# Shaping an antibody Fv against a Corynebacterium XRE family regulator

The target, an XRE family transcriptional regulator sequence from Corynebacterium: MMDTISAPRFRVRPGVLDHIMRTRRLQTEEQLAAALGTNVDRLGDMRAGAPVTARMALHIATLQGDGDFIAGYCEPIAA

The starting antibody Fv: VH: QVQLKESGPGLVAPSQSLSITCTVSGFSLTSAAVHWVRQPPGKGLEWLGVIYTFAILLYNSALMSRVSISKDNSKSQVFLKMKSLQTDDTAMYYCARQGRPTSTGGSGMDYWGQGTSVTVSS VL: QAVVTQESALTTSPGETVTLTCRSSTGSVGVGHFLNWVQEKPDHLFTGLIGGKSNRVPGVPARFSGSLIGDKAALTITGAQTEDEAIYFCALYSGTSWVFGGGTKLTVL

Computed backbone of the complex, before any changes:
């Protein structure tokens, strides 16, 4: 049974990362990656729908001032 | 020039395993994901899975017990393995690049290989 | 697993505008979906056309455009040409899987 520490994974909803760039006035992929605490290659994966951790999903929601509403920014993915 | 090319065994006996290699050029596997897709004769496309730049995997849930995807970035190769093949696994098998999306654009499964034919027959 | 439905066949003429649609059994195509339009020409020549809702793959002619219409995704060819005769697939990424539609065979007469 896969109910161990296999924490829920998320997918960043389309358009969310671009919205962060607009609201945070970030101009480049490098700046966005730095704001997310990641790198441009992982950022590209995220834009393409790669799973992110719950911590990254929370970070994204928090950057938008809405840390209690992860679902508005990231969609849960079944394991 | 972005290119992908699949190479597989052609003919496989039932119950055996399949291995296909996708060799890519014109881009780095550290900067783009690669999808595997198949098309049975006379039918539509069926997605098998994707491997992302940091080797994160997603699989078609209907097939995930039989499908394994891996890669070797230094060889520019992505590997598809399937076990327990049956005749309805007969298909053309394709790899396709997921180009890196940015704020200025993204392109989905933009470049596809020519495909490799796999026939499962006794 | 979602079922993605496309028209099985459409016929158009050179210079005409034609719209192909893509519908999901799990609800409206829109928020939360990643979308891809792909063209298949003889012999098994697949090329991406549209990534996301409307982003044209570089090199794809401007007559191809992607959009959302009502609860469906749409691929519009404005001023169809004879070389556009092909099979067009849409794919939707939702939940844990990409799911392809059955494909639309477009005939240009």

The site centres on the target's helical D41–A48 stretch and the G49–P51 loop, contacted largely by heavy-chain CDR-H2 and CDR-H3. CDR-H3 also reaches target M21 and E29, while the light chain meets target R11, P14, G49, I77 and A78. Numbering is sequential along each chain.

All structures and binding outcomes here are computed, not measured. Each mutant is made from the running best and compared with it.

## Mutant 1

Problem: Heavy-chain Y52F/T102R with light-chain G32P: good idea or bad idea for binding?

Solution: Bad idea; predicted binding drops, and the model cannot place the antibody reliably. In CDR-H2, heavy-chain Y52 lay against target D45, A48 and A50 and hydrogen-bonded to the A48 backbone. Phenylalanine lacks that hydroxyl, but the bulkier arginine or rigid proline could equally be responsible.

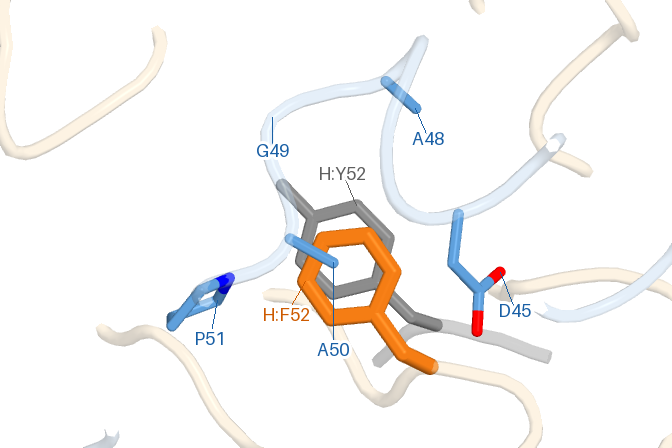
Heavy-chain Y52F near target D45 and A48–P51, with the old side chain gray, the new one orange and target residues blue. The close-ups each come from a single predicted structure, whose polar contacts are dashed; the description keeps to bonds found in a majority of the models.

## Mutant 2

Problem: Is heavy-chain S103K with light-chain F34T/G95W a gain, a loss or neutral?

Solution: A large predicted loss, with no dependable binding geometry. Light-chain F34 covered target R11, P14 and G49, while the backbones of heavy-chain S103 and light-chain G95 bonded to target E29 and R11, respectively. Larger side chains might crowd those close approaches.

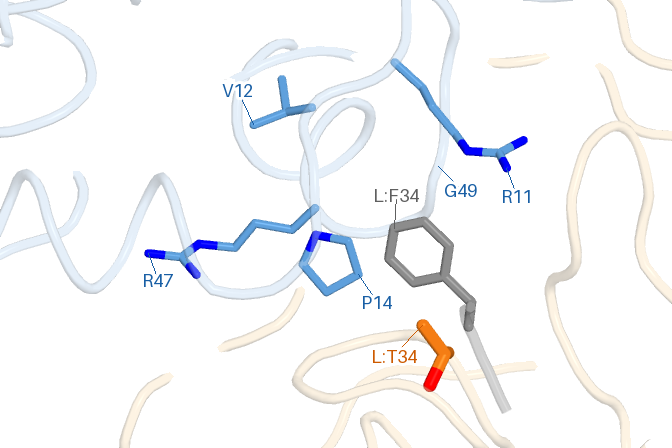
Light-chain F34T beside target R11, P14 and G49.

## Mutant 3

Problem: Does heavy-chain S31T/Y52S/R100L weaken or strengthen binding?

Solution: It weakens predicted binding sharply, leaving the pose uncertain. Heavy-chain S31 only grazed the target, but Y52S removes a contacting ring and R100L removes the charge that paired with target D41. Either could be costly.

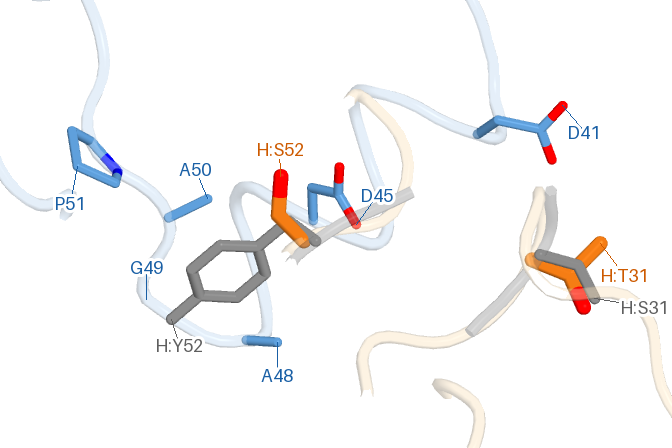
Heavy-chain Y52S/S31T laid onto the earlier pose, near target D41, D45 and A48.

## Mutant 4

Problem: Would heavy-chain Y52I/T53P/T102R be a gain or a loss?

Solution: A large predicted loss, without a trustworthy pose. Heavy-chain T53 hydrogen-bonded to target D45 through both backbone and side chain. Proline has neither an amide hydrogen nor a hydroxyl to donate, though the other two mutations may contribute.

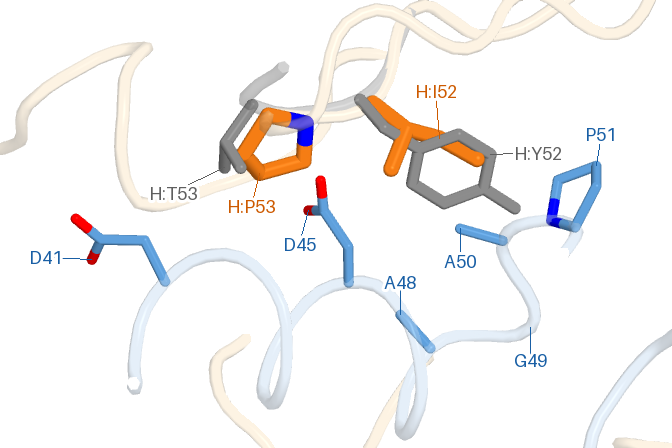
Heavy-chain Y52I/T53P laid onto the earlier pose, near target D41, D45 and A48.

## Mutant 5

Problem: Is heavy-chain T102P/S103G with light-chain G32F a good idea?

Solution: No; predicted binding falls, and placement becomes unreliable. Heavy-chain T102 and S103 held CDR-H3 against target E29 and M21. A proline–glycine pair may reshape that loop, while light-chain F32 adds bulk at the interface's edge.

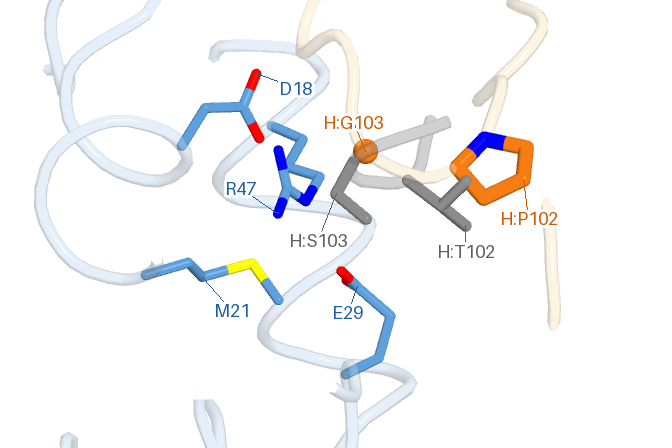
Heavy-chain S103G/T102P near target M21 and E29.

## Mutant 6

Problem: Gain, loss or neutral for heavy-chain F54H with light-chain F34L/Y93W?

Solution: A predicted gain, and the new running best. Heavy-chain H54 keeps phenylalanine's contacts with target D41, R42 and D45, and its polar ring may suit these charged neighbours. Light-chain L34 shifts to target A48, and W93 retains only packing on target G49. Heavy-chain Y52 adds a hydrogen bond to the target's A50 backbone. With several light-chain contacts lost, the cause is unclear.

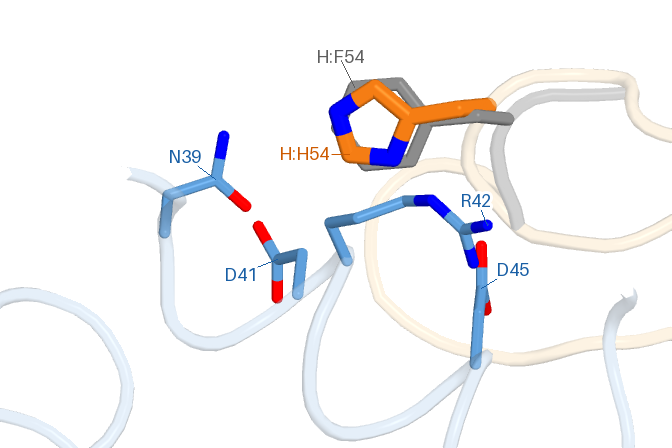
Heavy-chain F54H beside target D41, R42 and D45.

## Mutant 7

Problem: Does light-chain V31A/G32E/W93L strengthen or weaken binding?

Solution: It strengthens predicted binding, and all three mutations carry forward. Light-chain L93 in CDR-L3 regains packing against target R11 while keeping G49, perhaps because leucine fits more easily than tryptophan. Light-chain A31 and E32 remain peripheral, although the acid brushes target R13, a potentially favourable charge pairing.

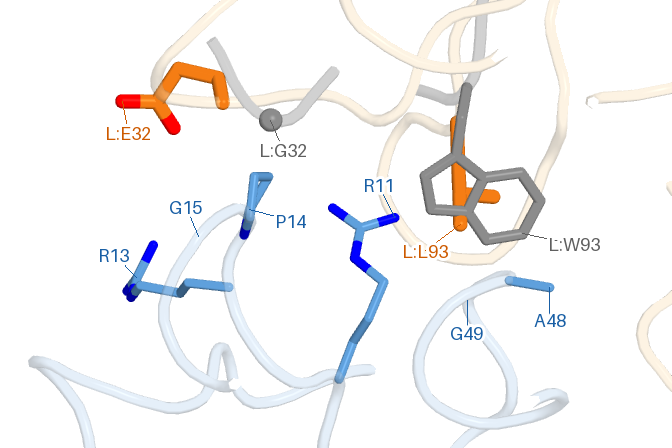
Light-chain W93L/G32E near target R11, R13, P14 and G49.

## Mutant 8

Problem: Would heavy-chain Y52K/T102P bring a gain or a loss?

Solution: A large predicted loss, and no pose stands out. Lysine replaces a ring resting partly on target A48 and A50 with a flexible, charged chain, probably a poor match for alanines. Proline may separately disturb CDR-H3 beside target E29.

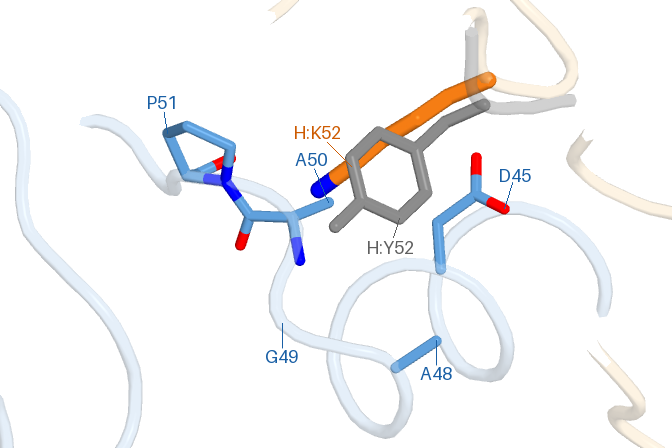
Heavy-chain Y52K laid onto the earlier pose, near target D45, A48 and A50.

## Mutant 9

Problem: Heavy-chain P101E with light-chain L93S: good idea or bad?

Solution: Bad; modelled binding drops. Heavy-chain E101 still touches target R47 and A48, but both it and R100 lose target G44. Light-chain S93 only skims target R11, whose backbone-mediated bond passes from light-chain G95 to E32. Reduced nonpolar packing plausibly explains the decline.

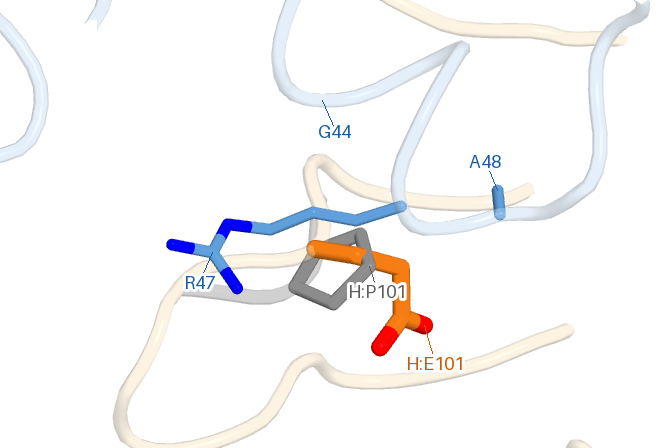
Heavy-chain P101E beside target G44, R47 and A48.

## Mutant 10

Problem: Should heavy-chain Y52I/P101L be labelled gain, loss or neutral?

Solution: Loss, predicted to be large, with the docking unresolved. Both original rings rested on target A48. The replacements are hydrophobic but branched, suggesting that hydrophobicity alone cannot substitute for shape at one or both positions.

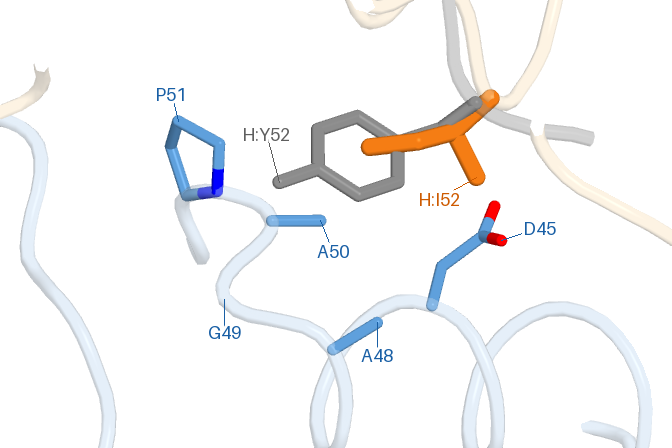
Heavy-chain Y52I laid onto the earlier pose, near target D45 and A48–P51.

## Mutant 11

Problem: Does heavy-chain T30D/T102V/S103F weaken or strengthen binding?

Solution: It weakens predicted binding. Heavy-chain V102 keeps target E29, and F103 adds target D18 while preserving serine's contacts, so lost contacts offer no explanation. Possibly heavy-chain D30 repels nearby target D41, or the nonpolar replacements sit poorly beside acids.

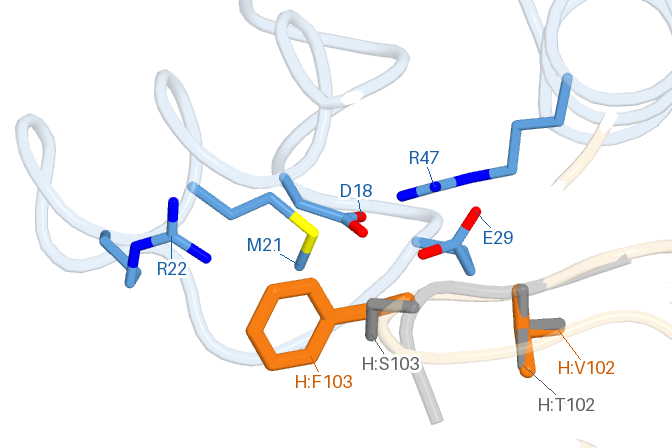
Heavy-chain S103F/T102V near target D18, M21 and E29.

## Mutant 12

Problem: Would heavy-chain S103N with light-chain G30L be a gain or a loss?

Solution: Neither; predicted binding holds about steady, and the running best stays. Heavy-chain N103, still small and polar, preserves the contacts with target M21 and E29. Light-chain position 30 makes no lasting contact either way. Heavy-chain Y52 loses its bond to target A50 at little apparent cost.

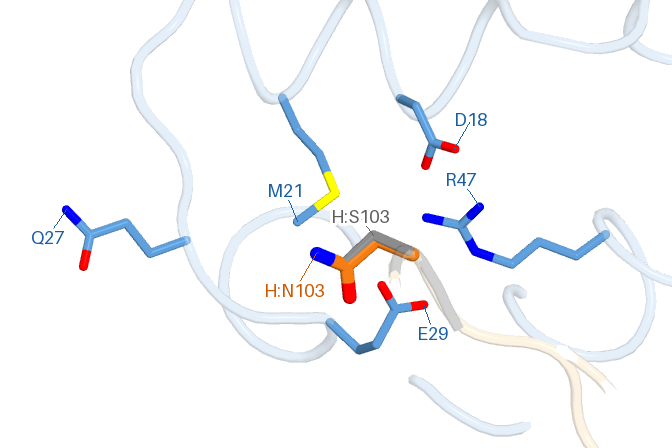
Heavy-chain S103N beside target M21 and E29.

## Mutant 13

Problem: Is heavy-chain L58G/S103G a good or bad idea?

Solution: Bad; predicted binding falls steeply. Heavy-chain position 58 releases target P51, and position 103 releases target M21 and E29. Heavy-chain Y52 also loses both hydrogen bonds and its packing on target A48. The glycines probably remove support from both contacting loops.

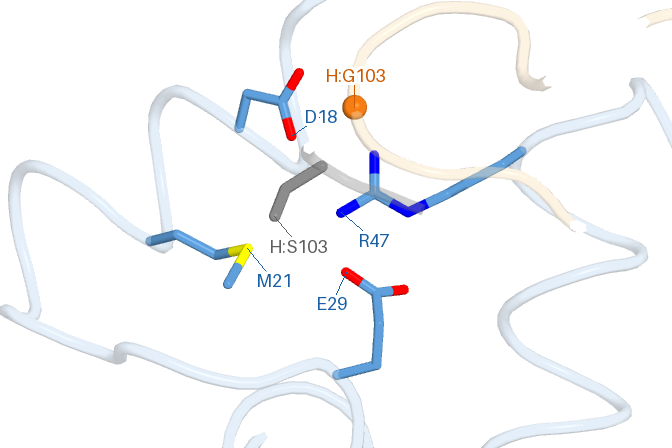
Heavy-chain S103G near target M21 and E29.

## Mutant 14

Problem: Gain, loss or neutral for heavy-chain Y52W with light-chain L93I?

Solution: A predicted gain, making this the running best. Heavy-chain W52 gives up tyrosine's hydrogen bonds but spreads over target D45, A48, G49, A50 and P51. Light-chain I93 keeps target R11 and releases G49, while light-chain T96 gains packing on target A78. The broad indole may suit this patch of small residues, though neither mutation is tested alone.

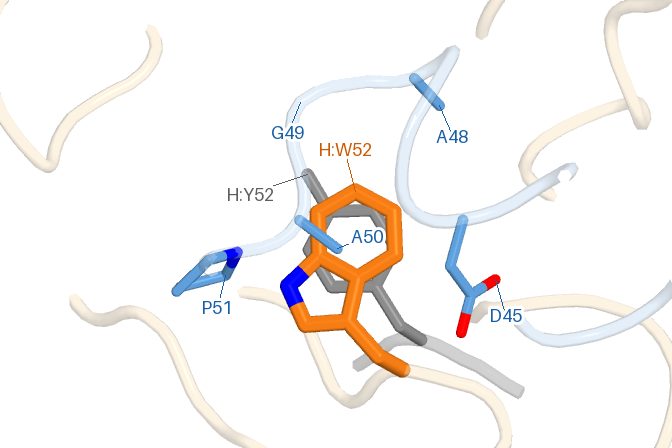
Heavy-chain Y52W against target D45 and A48–P51.

## Mutant 15

Problem: Does heavy-chain H54F with light-chain G95T/T96S strengthen or weaken binding?

Solution: It weakens predicted binding. Heavy-chain F54 still meets target R42 but cannot supply histidine's side-chain hydrogen bond to target D45. Light-chain T95 preserves the backbone bond to target R11, whereas S96, one methyl smaller, only brushes target A78. Either lost interaction could matter.

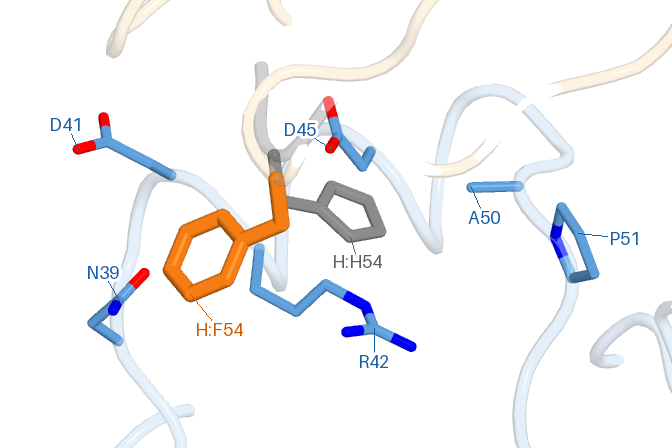
Heavy-chain H54F beside target R42 and D45.

## The overall best

Mutant 14 is the best design, predicted to bind far better than the start, with a confidently modelled interface. It carries heavy-chain Y52W/F54H and light-chain V31A/G32E/F34L/Y93I.

Its sequence: VH: QVQLKESGPGLVAPSQSLSITCTVSGFSLTSAAVHWVRQPPGKGLEWLGVIWTHAILLYNSALMSRVSISKDNSKSQVFLKMKSLQTDDTAMYYCARQGRPTSTGGSGMDYWGQGTSVTVSS VL: QAVVTQESALTTSPGETVTLTCRSSTGSVGAEHLLNWVQEKPDHLFTGLIGGKSNRVPGVPARFSGSLIGDKAALTITGAQTEDEAIYFCALISGTSWVFGGGTKLTVL

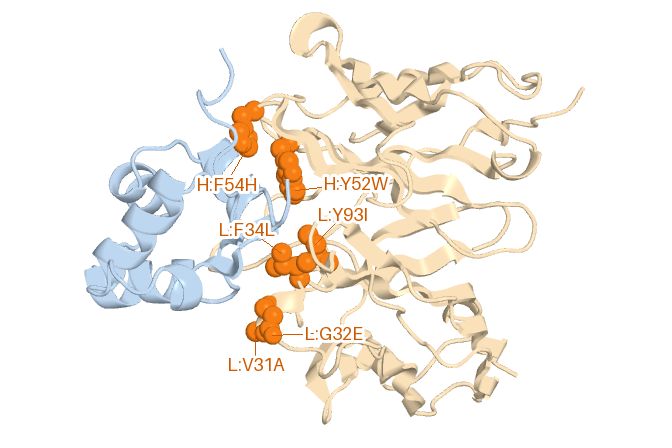
The final complex, with the target pale blue, the binder pale orange and side chains that differ from the start as orange spheres.

## What this target wants

The mutations always come in groups, so individual preferences are inferences. In CDR-H2, the predictions favour a broad aromatic at heavy-chain 52 over the target's A48–P51 patch, hydrogen-bond donors T53 and H54 facing target D45, and nonpolar I56 and L58 against target P51.

In CDR-H3, they favour heavy-chain R100 paired with target D41, compact P101 against target G44, R47 and A48, and small polar residues at 102 and 103 near target E29. On the light chain, they favour aliphatic side chains at 34, by target P14 and A48, and at 93, by target R11, with G95 and T96 retained.

The predictions argue against non-aromatic residues at heavy-chain 52, proline at 53 or 102, arginine at 102, glycine at 58 or 103, and long or bulky side chains at 103.